Side-chain replacements in a minibinder against a Phenylobacterium DUF6265 family protein

The target was a DUF6265 family protein from Phenylobacterium.

Target sequence: MRFLLAGAAALSLAASTGWAAEPTDPLAWYDGTWCTPVGPRQICERWGPPMAGLKVGTSQAVKDGKTVEIELVTIDISGPRAQVQVSINGRPPIPFAETARTATSMTFENPNHDYPQRIRYWREGELLKAEISMLDGSRANGWSYTRVQ

Starting binder sequence: MSELTSKIFDLLDEEMEKLMQEGNEEALDEAEDLMFEFLSLHASGADEEELKEFEKKFQKFAERQQ

Every binding outcome below was computed from the interface of a predicted structure, and nothing was measured.

1. Replacing binder Phe9 with Tyr, in helix 1, left predicted binding essentially unchanged. Phe9 had rested against target Tyr115 and Arg139. The tyrosine stayed against Arg139 and hydrogen-bonded to its backbone and to target Asn141, but gave up Tyr115. The polar gains may simply have offset the lost packing. The starting design remained the baseline.

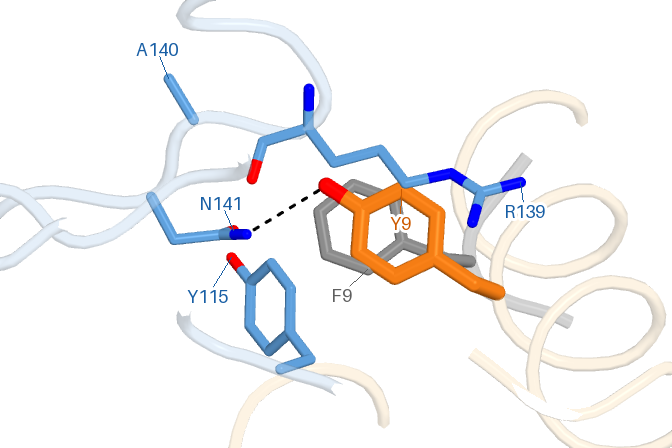
Phe9 to Tyr, with the old side chain in gray, the new one in orange, and target Tyr115, Arg139, Ala140 and Asn141 in blue. Dashes in these pictures mark polar contacts in a single prediction; a bond that most other predictions lack is treated as absent in the text.

2. Binder Ala43 to Gly, near the end of helix 2, improved predicted binding. Alanine had packed against target Ile88, whereas glycine only grazed Ile88, Ile94, His113, Tyr115 and Pro116. Binder Ser2 and Thr5 gained hydrogen bonds to target Asp114, and binder Asp13 formed a salt bridge with target Arg139, although binder Met1 and Ser44 lost contacts. Glycine usually costs helix stability, but removing the methyl group probably let the binder settle better. This mutant became the baseline.

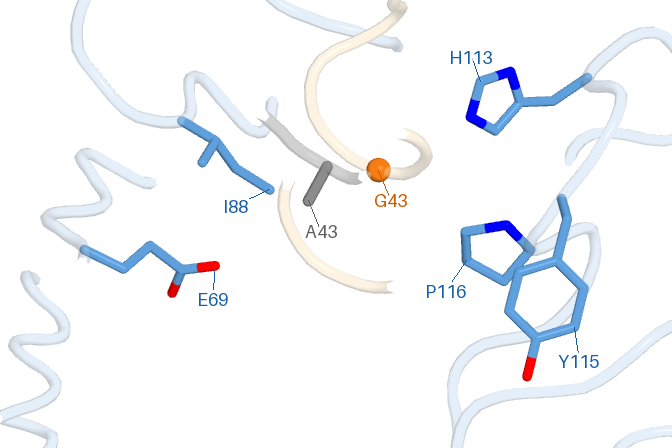
Ala43 to Gly, shown with target Glu69, Ile88, His113, Tyr115 and Pro116.

3. Predicted binding held steady with binder Glu53 to Ala, in helix 3. Neither side chain made a lasting contact with the target, which suggests that the negative charge here mattered little to the interface. The replacement was not kept.

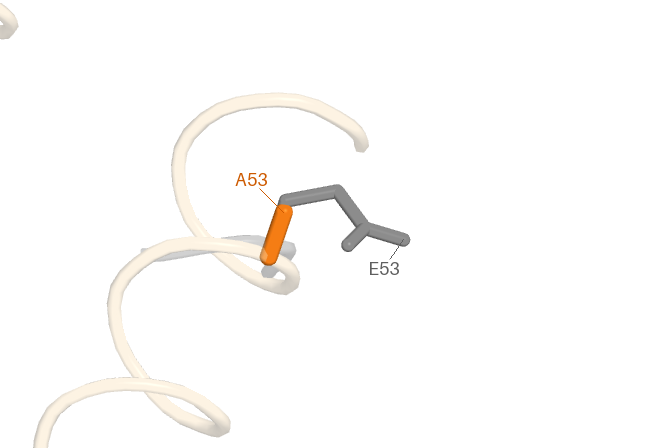
Glu53 to Ala, with no target residue near enough to be drawn.

4. Binder His42 to Tyr, in helix 2, sharply reduced predicted binding. Histidine had lain against both Asp114 and Tyr115 in a target loop, and tyrosine retained only Tyr115. Nearby, binder Ser40 lost its packing against target Glu69. The larger ring may have kept this end of the helix from seating properly. The baseline kept His42.

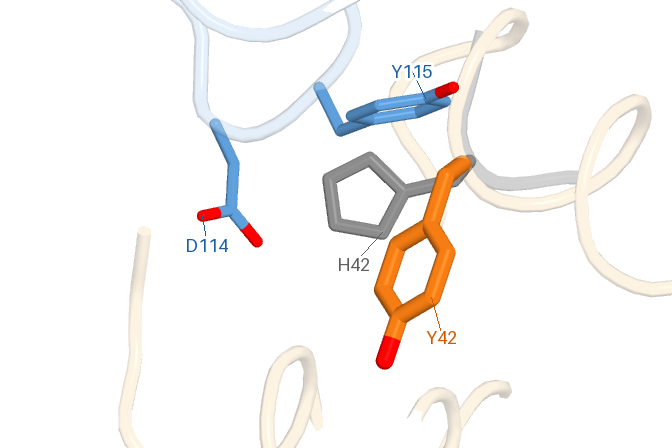
His42 to Tyr beside target Asp114 and Tyr115.

5. A large reduction in predicted binding followed binder Phe36 to Ala, also in helix 2. The phenyl ring had covered Ile43, Ala61 and Glu69 on the target's strands, and without it the binder could not be placed reliably. There were thus no dependable new contacts to compare, but the ring probably served as a hydrophobic anchor that a methyl group could not replace. Phe36 was retained.

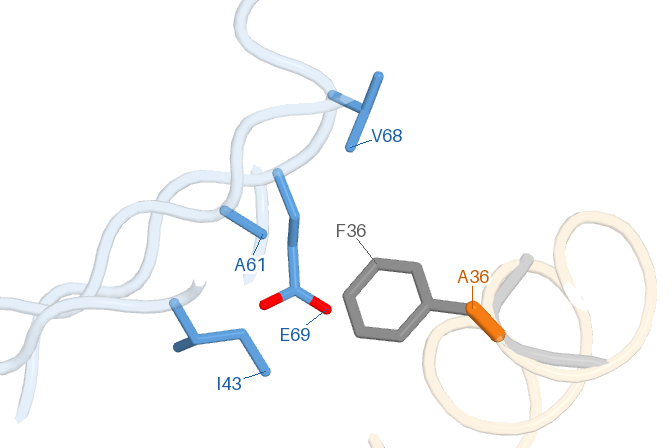
Phe36 to Ala, overlaid on the baseline's pose, with target Ile43, Ala61, Val68 and Glu69.

6. Predicted binding improved with binder Ser44 to Ala, at the end of helix 2. Serine had touched target Ile88 and hydrogen-bonded to target Arg91, while alanine simply packed against both. Packing was lost between binder Phe36 and target Ile43, and between binder Ser40 and target Glu69, so the contacts alone did not explain the gain. A helix-favoring methyl group may have suited the isoleucine and the arginine's hydrocarbon stem. Ala44 joined Gly43 in the baseline.

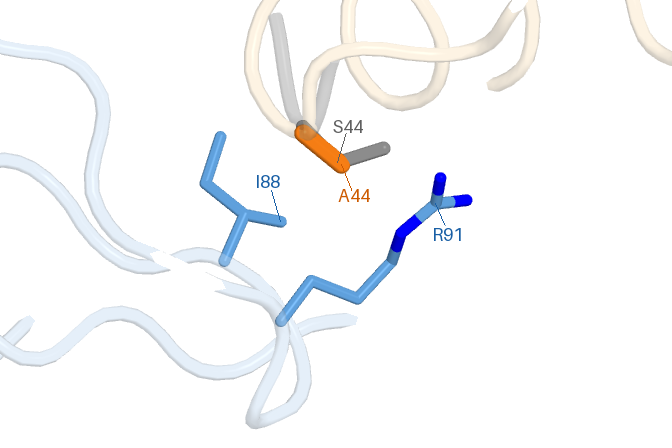
Ser44 to Ala next to target Ile88 and Arg91.

7. The binder Phe9 to Leu mutant showed reduced predicted binding. Leucine reached target Arg139 but, unlike phenylalanine, missed Tyr115. Binder Asp13 also lost its salt bridge to Arg139, and binder His42 its backbone hydrogen bond to target His113. New contacts from binder Ser6, Phe36 and Leu39 apparently did not make up for those losses in this background, and the mutant was dropped.

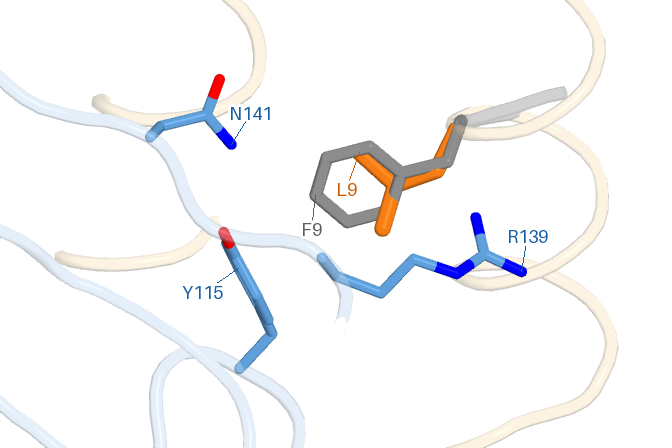
Phe9 to Leu among target Tyr115, Arg139 and Asn141.

8. With binder Ser6 to His, in helix 1, predicted binding fell steeply. Serine had only brushed target Arg139, whereas histidine packed against it and formed a hydrogen bond. However, the binder shifted: its Met1 left target Met134, its Ser2 lost a hydrogen bond to target Asp114, and its Thr5 stopped packing there. Making room for the ring seemingly cost more than was gained locally or from a new bond between binder His42 and the target Tyr115 backbone. Ser6 stayed.

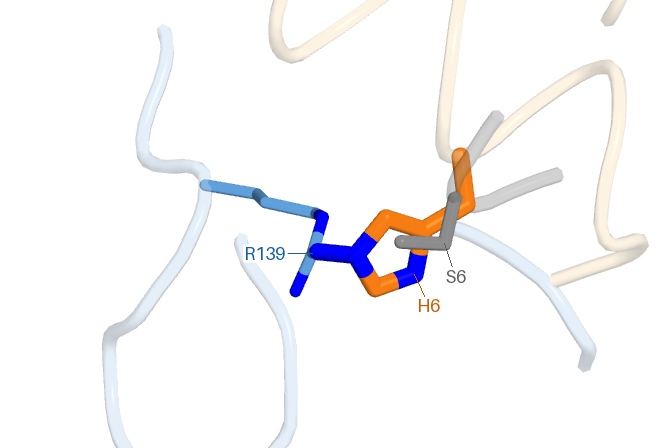
Ser6 to His alongside target Arg139.

9. Binder Leu51 to Tyr, in helix 3, greatly reduced predicted binding. Leucine had made glancing contact with target Asp114, and tyrosine found no consistent partner. Binder Met1 gained packing against target Tyr115, but binder Thr5 lost its packing against Asp114 and binder Asp13 its salt bridge to target Arg139. The effect was probably indirect, perhaps through the bulkier ring disturbing how the binder's helices fitted together. The baseline was left as it was.

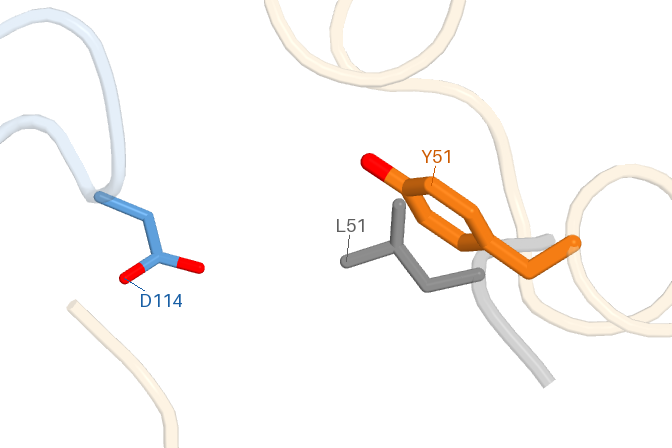
Leu51 to Tyr, drawn with target Asp114.

10. Changing binder His42 to Ala improved predicted binding. Alanine gave up packing against target Asp114 but preserved the backbone hydrogen bond to His113 and the contact with Tyr115. Elsewhere, binder Ser6 gained a hydrogen bond to target Arg139, and binder Phe36 came against target Ile43 and Trp143. Together with the tyrosine mutant, this suggested that less bulk here let helix 2 lie more snugly. Ala42 was carried forward with Gly43 and Ala44.

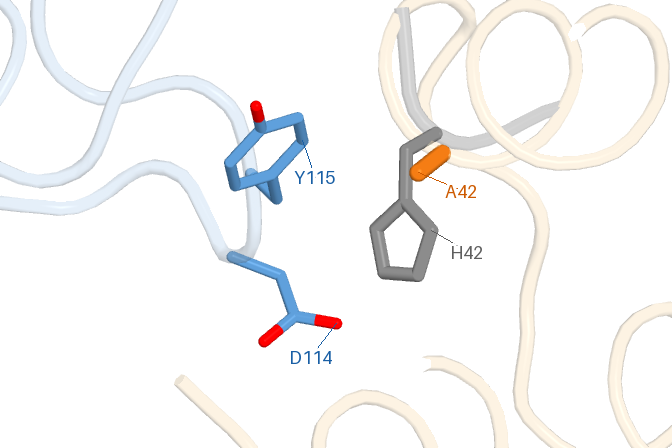
His42 to Ala beside target Asp114 and Tyr115.

11. Predicted binding was much reduced by binder Thr5 to Tyr, in helix 1. Threonine had both hydrogen-bonded to target Asp114 and packed against it, whereas tyrosine leaned on Tyr115. Binder Met1 traded target Met134 for Asp114, and the salt bridge from binder Asp13 to target Arg139 disappeared. Both side chains carry a hydroxyl, but tyrosine's was probably too far from the backbone to serve the same role. The baseline kept Thr5.

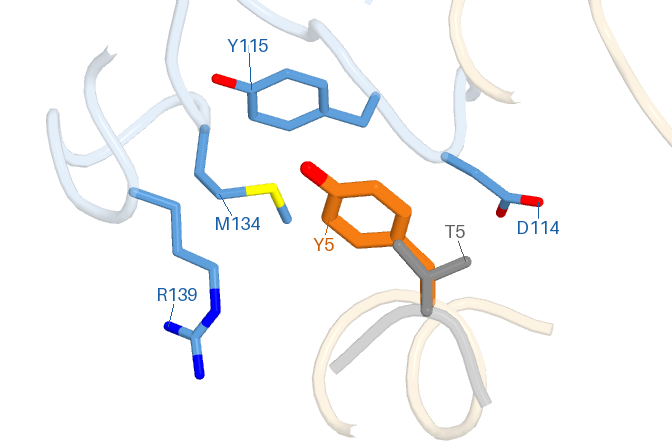
Thr5 to Tyr with target Asp114, Tyr115, Met134 and Arg139.

12. Binder Asp29 to Glu, in helix 2, made no appreciable difference to predicted binding. Aspartate had formed salt bridges with target Arg41 and Lys63, plus a backbone hydrogen bond to Arg41. The longer glutamate kept only the Lys63 bridge and approached the like charge of target Asp64. These contacts looked poorer and did not account for the neutral result. The replacement was not adopted.

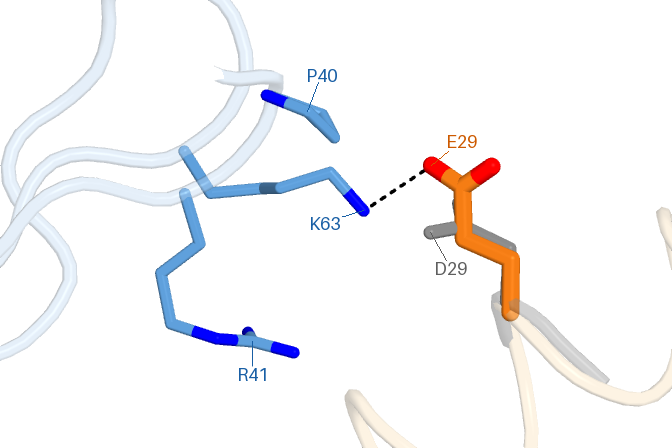
Asp29 to Glu near target Pro40, Arg41 and Lys63.

13. Predicted binding was about the same after binder Phe9 to Trp. The indole lay against target Tyr115 and Arg139, as the phenyl ring had. Binder Met1 and Ala44 gained contacts, binder Ser2, Asp13 and Phe36 lost some, and binder Asp29 neared target Asp64. The site appeared to accommodate a larger aromatic without any net benefit, and Phe9 remained in the baseline.

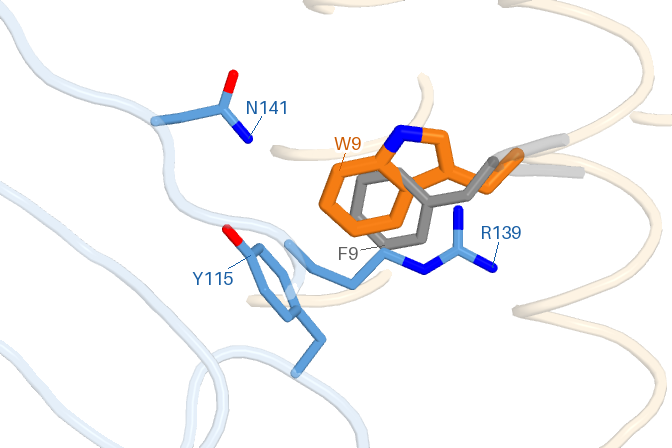
Phe9 to Trp among target Tyr115, Arg139 and Asn141.

14. Binder Asp29 to Trp left predicted binding effectively unchanged. Tryptophan exchanged the polar contacts with target Arg41 and Lys63 for packing against Pro40, while binder Phe36 lost touch with target Trp143. Since both glutamate and tryptophan were tolerated, the salt bridges from this position were probably dispensable, as exposed ion pairs often are when water competes for them. Asp29 was retained.

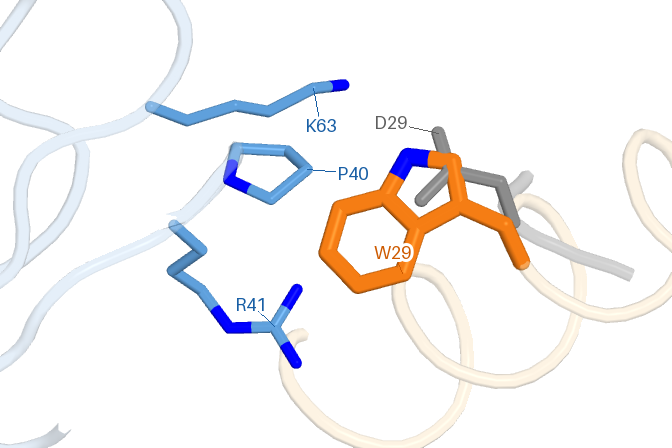
Asp29 to Trp near target Pro40, Arg41 and Lys63.

15. Binder Gly45 to Thr, in the loop after helix 2, strongly reduced predicted binding. Glycine had only skimmed target Arg91 and His113, and the mutant gave no trustworthy bound arrangement to inspect. Glycine can adopt backbone angles that are difficult for a β-branched residue, so threonine may have distorted the turn or crowded the target. The mutant was discarded.

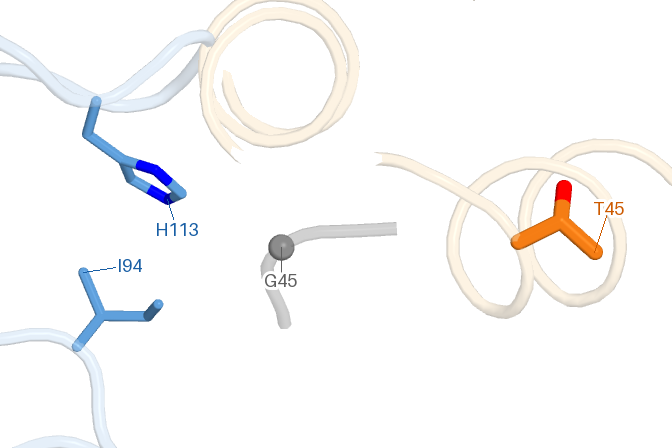
Gly45 to Thr, superimposed on the baseline's pose, with target Ile94 and His113.

16. Predicted binding declined with binder Ala42 to Pro. Proline kept the backbone hydrogen bond to target His113 and the packing against Tyr115, and added contact with Asp114. Binder Ala44 gained a backbone hydrogen bond to target Arg91, but binder Ser6, Leu39 and Ser40 lost interactions with target Arg139, Trp143 and Glu69, respectively. Proline lacks the amide hydrogen used within a helix, so it may have bent helix 2 despite its modest size. Ala42 stayed.

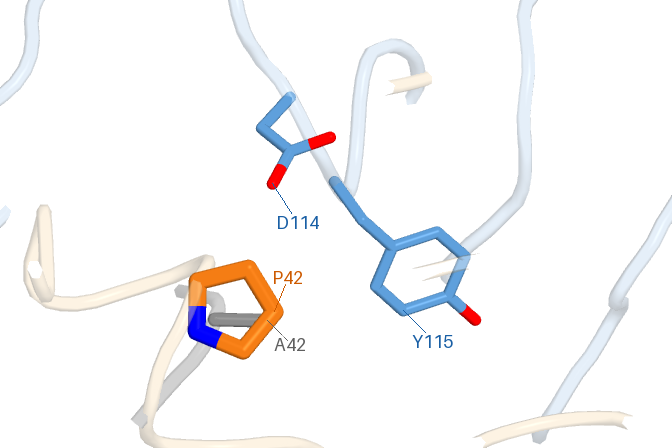
Ala42 to Pro beside target Asp114 and Tyr115.

17. Binder Phe9 to Leu, now made with Ala42 present, left predicted binding roughly unchanged. This time leucine matched phenylalanine in reaching both target Tyr115 and Arg139, and binder Leu39 gained packing against target Ile132. The same replacement had been unfavorable with His42, suggesting that its effect depended on how the rest of the binder was seated. It was not carried forward.

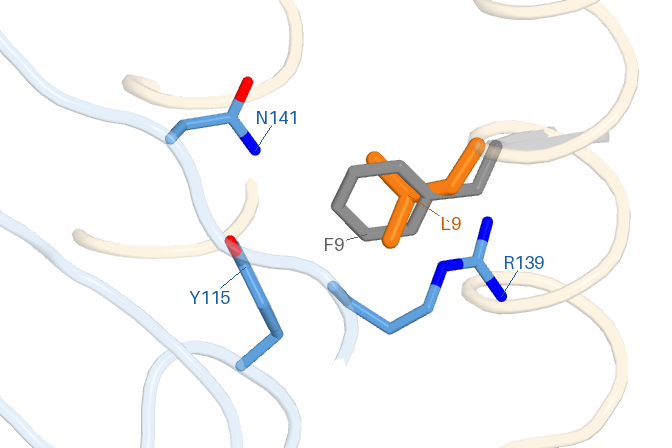
Phe9 to Leu, shown with target Tyr115, Arg139 and Asn141.

The best design overall was mutant 10, which combined His42 to Ala, Ala43 to Gly and Ser44 to Ala. Its predicted binding was greatly improved over the start, and its interface was modelled with confidence.

Final binder sequence: MSELTSKIFDLLDEEMEKLMQEGNEEALDEAEDLMFEFLSLAGAGADEEELKEFEKKFQKFAERQQ

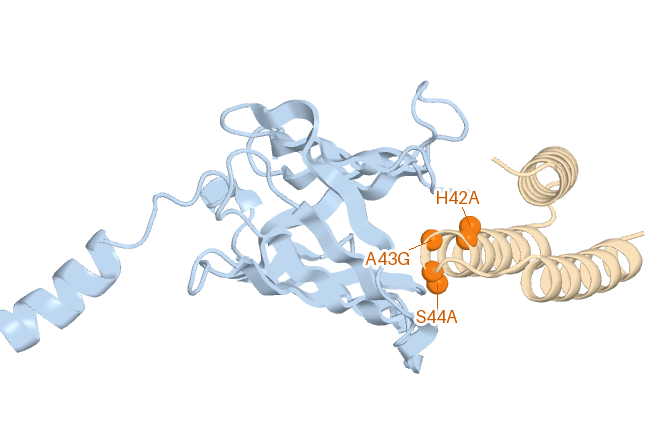
The whole final complex, with the target in pale blue, the binder in pale orange and the side chains that differ from the start as orange spheres.

Against this target, the predictions favored small residues where the end of helix 2 met the target's His113 to Pro116 loop, Ile88 and Arg91. Binder Ala42 and Gly43 hydrogen-bonded to that loop through their backbones, Ala44 supplied compact nonpolar packing, and Gly45 was preferred to threonine in the turn. Earlier in the helix, they favored keeping the large hydrophobic ring of binder Phe36 over the target's strands. Binder Leu39 and Ser40 added contacts nearby, though neither was varied.

On helix 1, the favored arrangement had short polar side chains, binder Thr5 and Ser6, facing target Asp114 and Arg139. Binder position 9 accepted several aromatics, and leucine when Ala42 was present, but none surpassed phenylalanine. Acidic binder residues complemented the target's positive charges: Asp10 and Asp13 paired with Arg139, Glu32 and Asp33 with the Arg41 and Lys63 patch, and Glu50 with Arg91. Their individual worth was untested, while binder positions 29 and 53 tolerated losing their charge.

The predictions argued against bulky rings at binder positions 5, 6, 42 and 51, proline at 42, threonine at 45, and trimming Phe36 to alanine. They generally favored side chains that let both contacting helices sit closely on the target over those that gained a local contact at the expense of the wider fit.